Editing a minibinder against the protease Prp

The target is the ribosomal-processing cysteine protease Prp from Saccharibacillus.

Target sequence: MNSWDEDNPNPFVIRFYYNRKMTLCGFIAQGIIHSAPYGQDIVAAGVSTLVINTVHSLQELTKDKAEAAMTQNYTRCLLLDLQQRNRGSREAAVLLQSFEMGIYSIRNSYGEEHITIEQIQR

Starting binder: MSVSKEERIERVKEFADTLESLQKALLEKYGGDWSKMSKEDKHLYFALAQFARNIKEIMEEQEEQ

All structures and binding outcomes here are computed predictions, not measurements.

Candidate 1 applies L22Q and A47V to the starting binder. Binder L22 rests on target A45 and T49, and binder A47 on target G102 and I106. How does it compare with the start?

Prediction: It ranks far worse, and the start remains the running best. The model cannot place it with confidence, so its contacts are unknown. Glutamine may be too polar for its patch, or valine too bulky against a glycine.

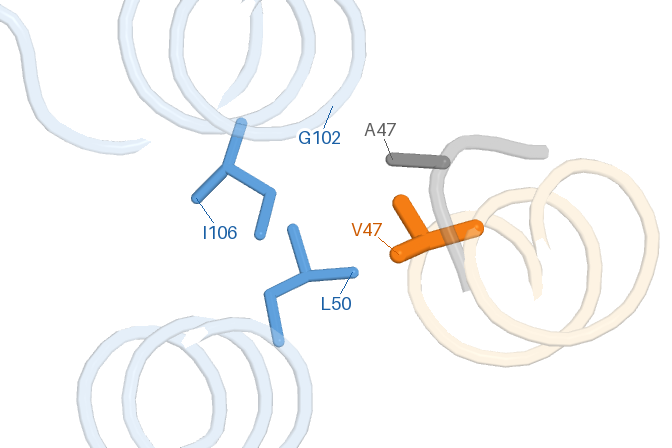
A47V beside target L50, G102 and I106, with the old side chain in gray, the new one in orange and target residues in blue. Only one of the repeated predictions is pictured each time, with dashes for its possible hydrogen bonds; the discussion ignores those that don't recur across predictions.

Candidate 2 combines A25V and L48R. Binder A25 only grazes target I42, while binder L48 sits against target G46 and L50. What happens to predicted affinity?

Prediction: It decreases sharply, and no reliable binding arrangement emerges. Putting a long, charged arginine on a nonpolar surface is the likelier cause, though the edits are not tested apart.

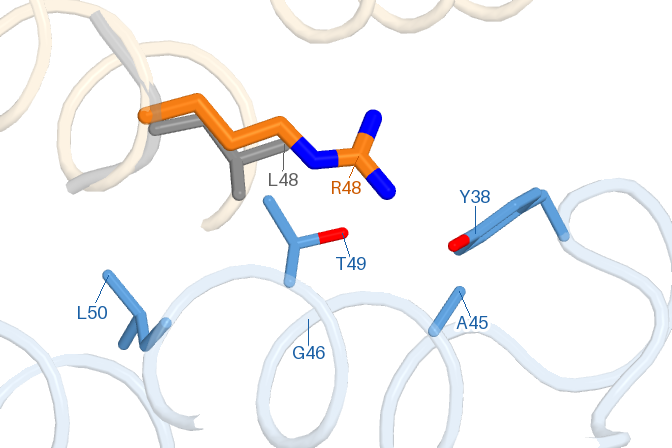
L48R with target A45, G46, T49 and L50.

Candidate 3 makes the single edit E40P. Binder E40 lies against target S109 and Y110, and its backbone hydrogen-bonds to Y110. What does proline do here?

Prediction: Computed binding goes up by a large margin, and this becomes the running best. P40 still lies against both target residues, although the hydrogen bond is absent from this model. The contacts alone do not explain the gain, but proline may stiffen the start of the binder's second helix while offering the tyrosine a nonpolar ring.

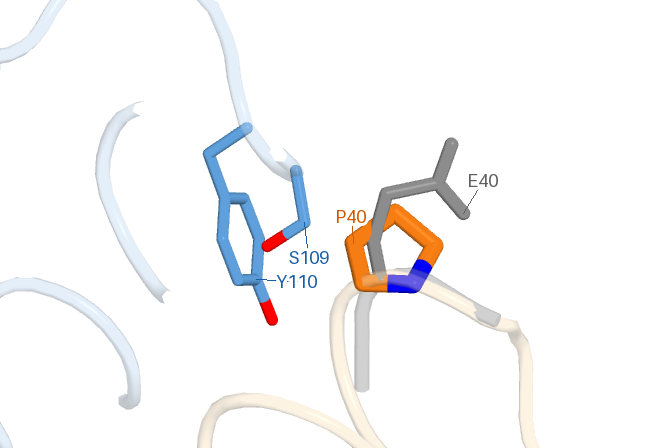
E40P with target S109 and Y110.

Candidate 4 adds K29R and L48F to the running best, which now carries P40. Binder K29 brushes target Q40, and binder L48 contacts target G46 and L50. Where does it rank?

Prediction: Far below the running best, with no dependable model of the complex. Phenylalanine keeps position 48 hydrophobic, but its ring may not fit so close to the target's helix. K29R could also contribute.

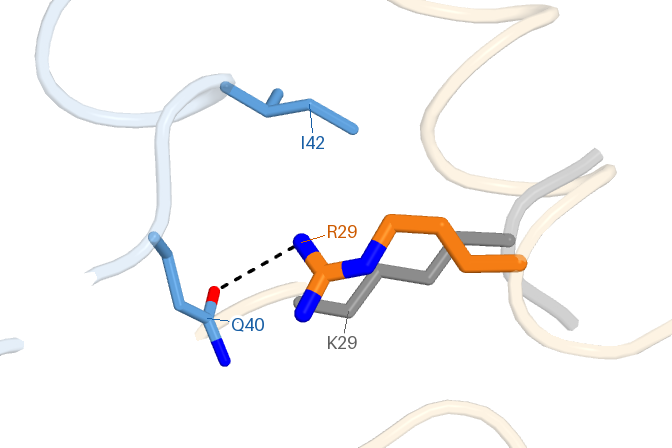
K29R with target Q40 and I42.

Candidate 5 pairs H43S with Q62K. Binder H43 hydrogen-bonds to target S105 and leans on S109, and binder Q62 hydrogen-bonds to the backbone of target L61. How does the pair fare?

Prediction: It ranks worse. S43 hydrogen-bonds to target S109 but gives up the histidine's contacts. K62 keeps the backbone bond, touches target L61 and gains a salt bridge to target E91. Elsewhere, binder L19 and I55 lose contact with target N53 and S57, respectively. The new salt bridge apparently does not make up for the lost packing.

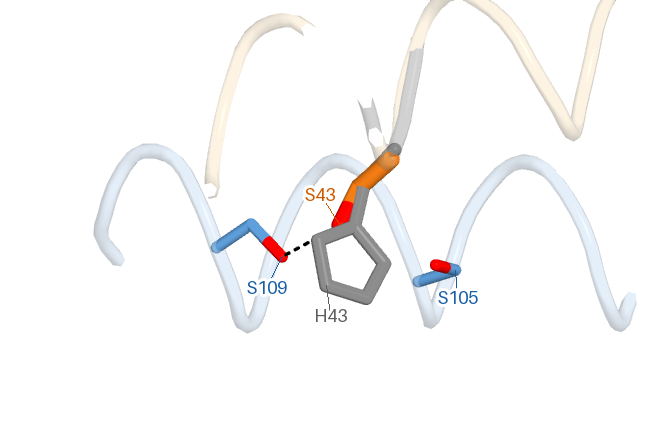
H43S with target S105 and S109.

Candidate 6 tries F51L. The ring of binder F51 nestles among target L50, N53, T54, L95, S98 and F99. What follows from putting leucine there?

Prediction: The edit is predicted to weaken binding. L51 reaches only target L50 and N53, and added contacts from binder L44, A47 and I55 do not rescue it. This pocket seems to need the reach and flat surface of the ring.

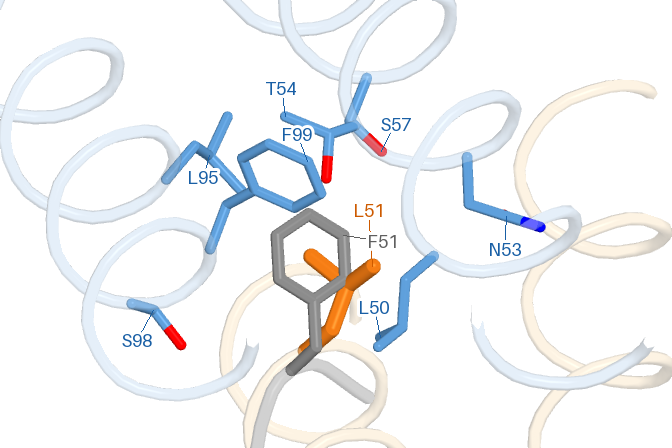
F51L among target L50, N53, T54, L95, S98 and F99.

Candidate 7 carries L22Y and K29L. In the running best, binder L22 touches target I42, A45 and T49, and binder K29 hardly meets target Q40. Which way does computed binding move?

Prediction: It goes down steeply. Y22 hydrogen-bonds to the backbone of target I42 and G46 and rests on I42, A45 and G46, but leaves T49. L29 picks up target I42. Tyrosine may suit this patch less well than leucine despite its new bonds, though either edit could be responsible.

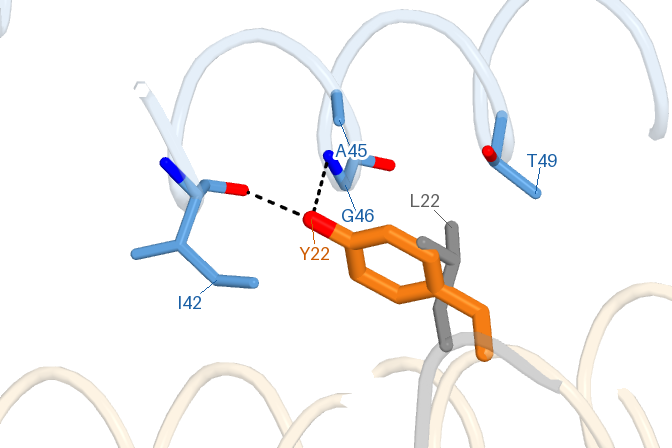
L22Y with target I42, A45, G46 and T49.

Candidate 8 has I55T alone. Binder I55 rests against target S57. How does threonine compare?

Prediction: It scores far below the running best. T55 only skims target S57, L61 and L95, and binder L19 loses its contact with target N53. The smaller, more polar side chain probably leaves a gap next to the target's leucines.

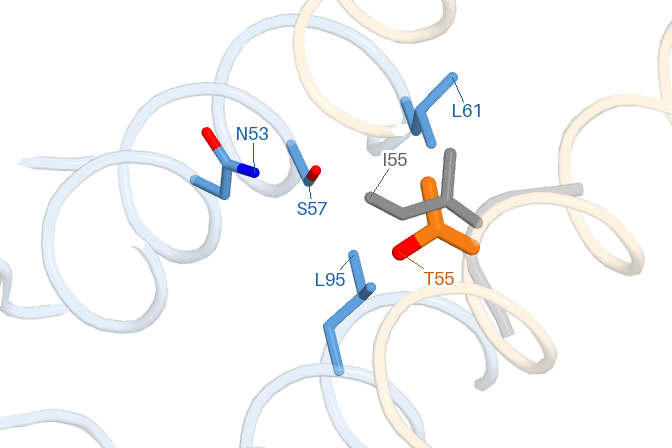
I55T with target N53, S57, L61 and L95.

Candidate 9 introduces R8L and M59R. Binder R8 lies along target E60, forming a salt bridge with it and a hydrogen bond to its backbone. Binder M59 touches target L61. What is the effect?

Prediction: Predicted affinity decreases greatly, and the binder's placement becomes uncertain. Leucine cannot pair with the glutamate, and arginine brings a charge next to a nonpolar leucine. Either mismatch could account for the drop.

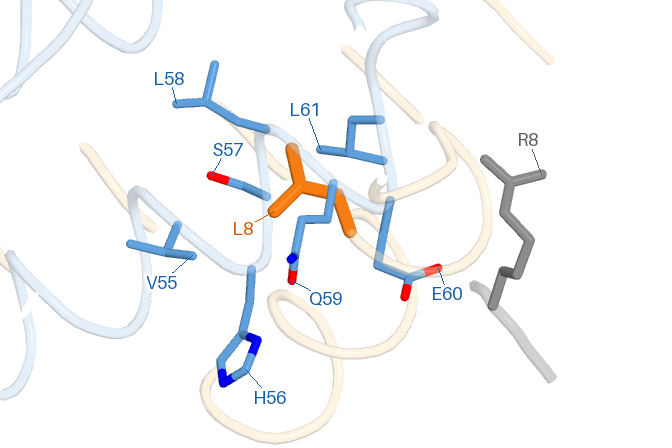
R8L, laid onto the earlier design's pose, with target H56, S57, E60 and L61.

Candidate 10 makes the edit L48I, at the binder leucine that meets target G46 and L50. How does its isomer perform?

Prediction: It ranks much worse. I48 holds on to target L50 but no longer reaches G46, which binder L44 now touches. Isoleucine branches nearer the backbone, so the result suggests that shape matters here as well as hydrophobicity.

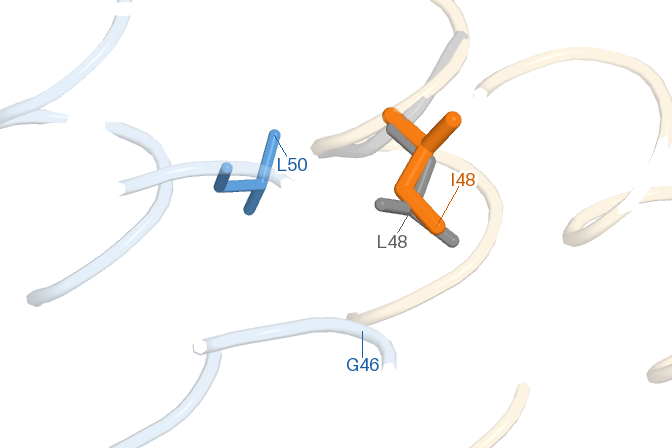
L48I with target G46 and L50.

Candidate 11 tries V12E. Binder V12 sits against target E60 and L61. What does glutamate change?

Prediction: Computed binding goes down a long way. E12 makes no lasting contact with the target, and binder L19 and I55 come away from target N53 and S57. Repulsion from target E60, together with the loss of a nonpolar partner for L61, is a plausible reason.

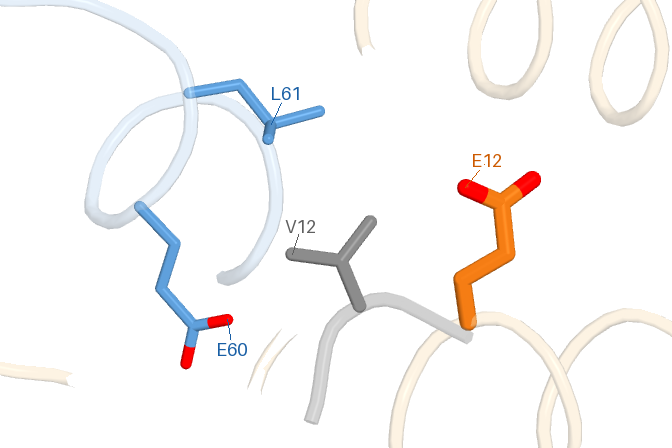
V12E with target E60 and L61.

Candidate 12 uses L48N. The side chain it replaces covers target G46 and L50. Where does asparagine leave the design?

Prediction: Far below the running best. N48 hydrogen-bonds to the backbone of target G46, but leucine's packing is gone. Binder L22 also loses target A45 and T49, and binder L19 loses target N53. A small polar group seems a poor substitute for a close nonpolar fit.

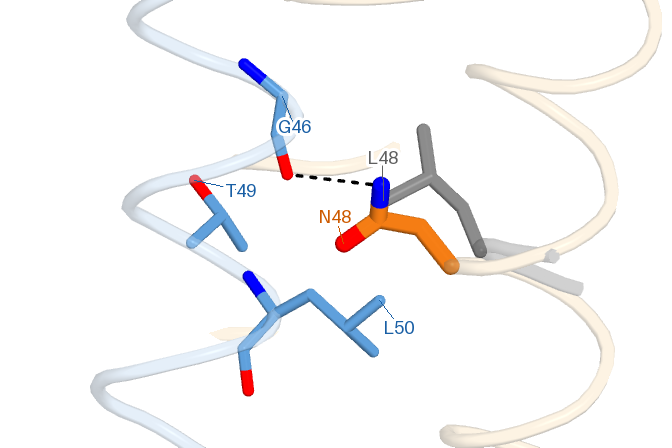
L48N with target G46, T49 and L50.

Candidate 13 brings together L26Y and Q50F. Binder L26 leans on target I42, and binder Q50 is only just in reach of target S98. How do the two aromatic rings fare?

Prediction: They are predicted to weaken binding severely, and the model settles on no trustworthy complex. One or both may crowd the interface, but there are no contacts to confirm it.

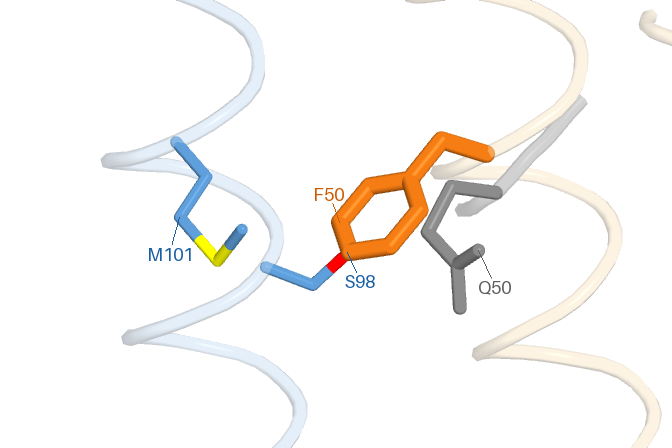
Q50F with target S98 and M101.

Candidate 14 combines L44F and F51Y. Binder L44 contacts target I42, V43, I106 and Y110, while binder F51 fills the pocket around target L50, L95 and F99. What is the outcome?

Prediction: It ranks far worse, with no clear docked position. Both edits enlarge side chains that are already well enclosed, and tyrosine adds a hydroxyl to a largely nonpolar pocket. Crowding at either site is a reasonable guess.

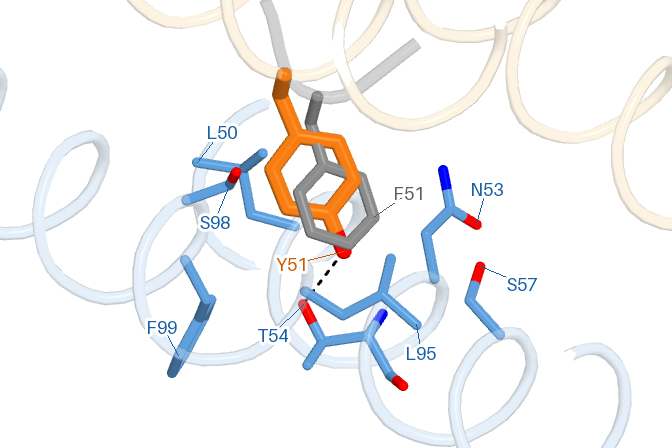
F51Y among target L50, N53, T54, L95, S98 and F99.

Candidate 15 carries F15S and M59I. Binder F15 lies on target N53 and H56, and binder M59 on target L61. What becomes of predicted affinity?

Prediction: It increases greatly, making this the running best. S15 hydrogen-bonds to target N53 and H56, and its backbone also bonds to N53. I59 keeps the contact with target L61, while binder R8 loses its bond to the backbone of target E60. Serine may suit this polar patch better than a ring does, and isoleucine may sit more firmly than flexible methionine, but neither can be credited alone.

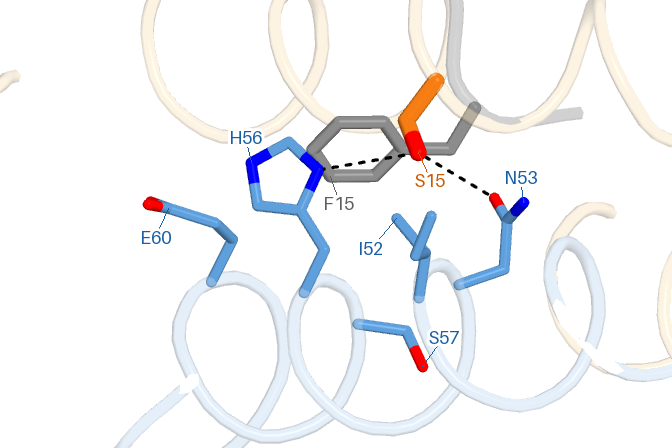
F15S with target I52, N53, H56, S57 and E60.

Candidate 16 adds D41S and F51H to the running best, now carrying S15, P40 and I59. Binder D41 hydrogen-bonds to target Y110 through both side chain and backbone. Binder F51 occupies the pocket lined by target L50, N53, T54, L95, S98 and F99. How does it rank?

Prediction: Much worse. S41 loses the bonds to target Y110 and scarcely reaches target V43. H51 still touches target L50, L95 and F99 and hydrogen-bonds to T54 and S98, but binder S15, A16 and T18 lose bonds to the target's N53 and H56 patch. Releasing Y110 and burying a polar ring could each be costly.

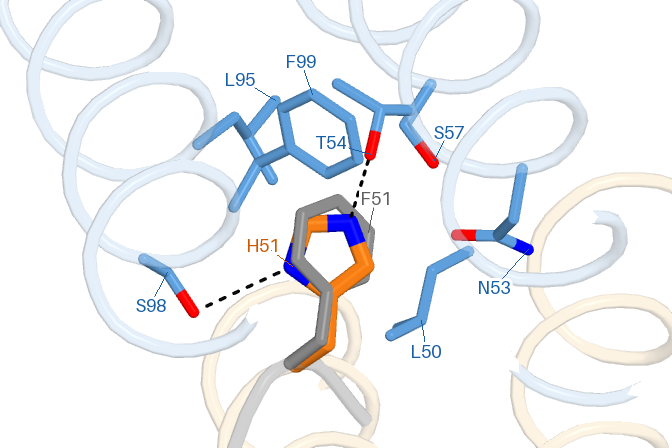
F51H among target L50, T54, L95, S98 and F99.

Candidate 17 pairs H43N with I55T. Binder H43 hydrogen-bonds to target S105 and touches S109, and binder I55 meets target S57. What do these edits do together?

Prediction: Computed binding goes down. N43 rests on target S109 and hydrogen-bonds to it instead of S105, while T55 makes only glancing contact with target S57, L61 and L95. Binder Q50 gains a bond to the backbone of target S98. Given candidate 8, the threonine is the likelier cause.

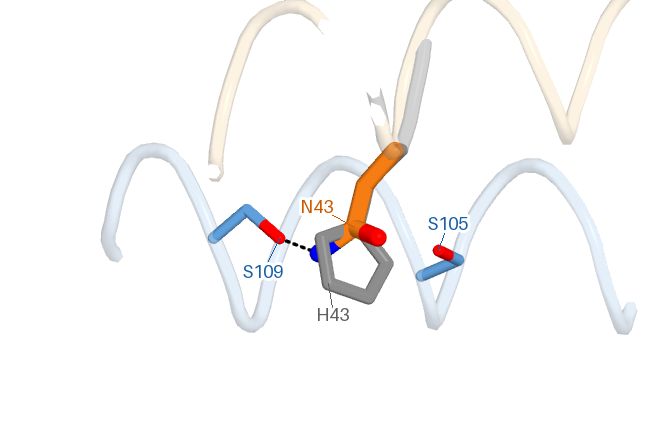
H43N with target S105 and S109.

Candidate 18 makes the single edit K29F. In the running best, binder K29 has no persistent contact with the target. How does phenylalanine compare?

Prediction: It scores far below the running best. F29 has no persistent contact either, but hydrogen bonds disappear from binder S15 to target H56, binder T18 to target N53, and binder P40 to target Y110. Nothing at position 29 explains this directly, so the edit may act through the binder's own fold.

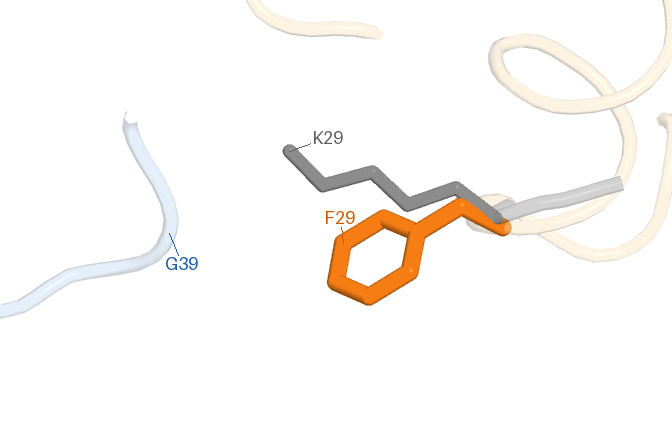
K29F near target G39.

Candidate 19 applies I55T by itself to the running best, where binder I55 lies against target S57. What happens in this background?

Prediction: Predicted affinity decreases sharply. T55 again only grazes target S57, L61 and L95, and binder T18 loses its hydrogen bond to target N53. Poor filling of the space remains the likely reason. The drop is milder in candidate 17, so N43 may offset part of it, though the contacts do not establish how.

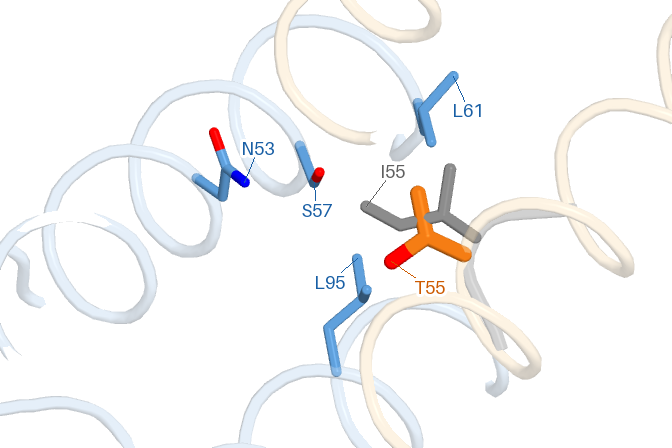
I55T with target N53, S57, L61 and L95.

The best design overall is candidate 15, which carries F15S, E40P and M59I. It ranks far better than the start, and its interface is modelled with confidence.

Final binder: MSVSKEERIERVKESADTLESLQKALLEKYGGDWSKMSKPDKHLYFALAQFARNIKEIIEEQEEQ

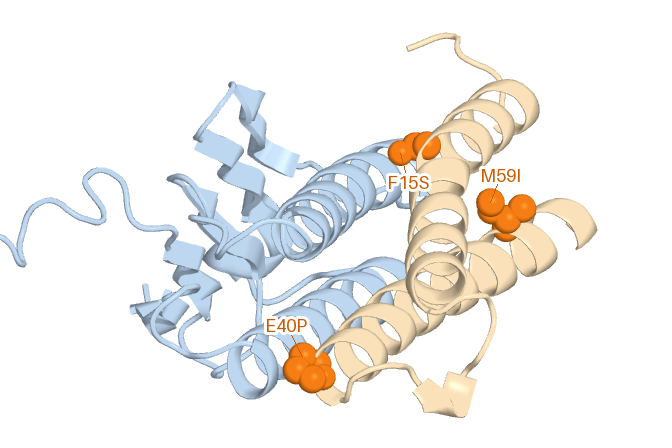
The whole final complex, with the target in pale blue, the binder in pale orange and side chains that differ from the start as orange spheres.

The predictions favor a binder with a closely fitted nonpolar center. That means phenylalanine at binder position 51 for the pocket around target L50, L95 and F99, leucine at 48 against target G46 and L50, and isoleucine at 55 beside target S57. Binder V12 and I59 cover target L61. Binder L22, L26, L44 and A47 extend the nonpolar surface toward target I42 and I106, although they are edited only in pairs.

Around that center, the predictions favor proline at binder position 40 against target Y110 and, together with I59, serine at 15 bonding to target N53 and H56. The best design also keeps binder D41 bonded to target Y110, binder H43 to target S105, and binder R8 paired with target E60.

They argue against a negative charge at binder position 12, near target E60, against smaller or more polar residues at 48, 51 and 55, and against adding bulk at snug sites. Binder K29 is also worth keeping despite its lack of contacts. On this target, a new hydrogen bond or salt bridge is not by itself a sign of stronger predicted binding, especially when packing is lost along with it.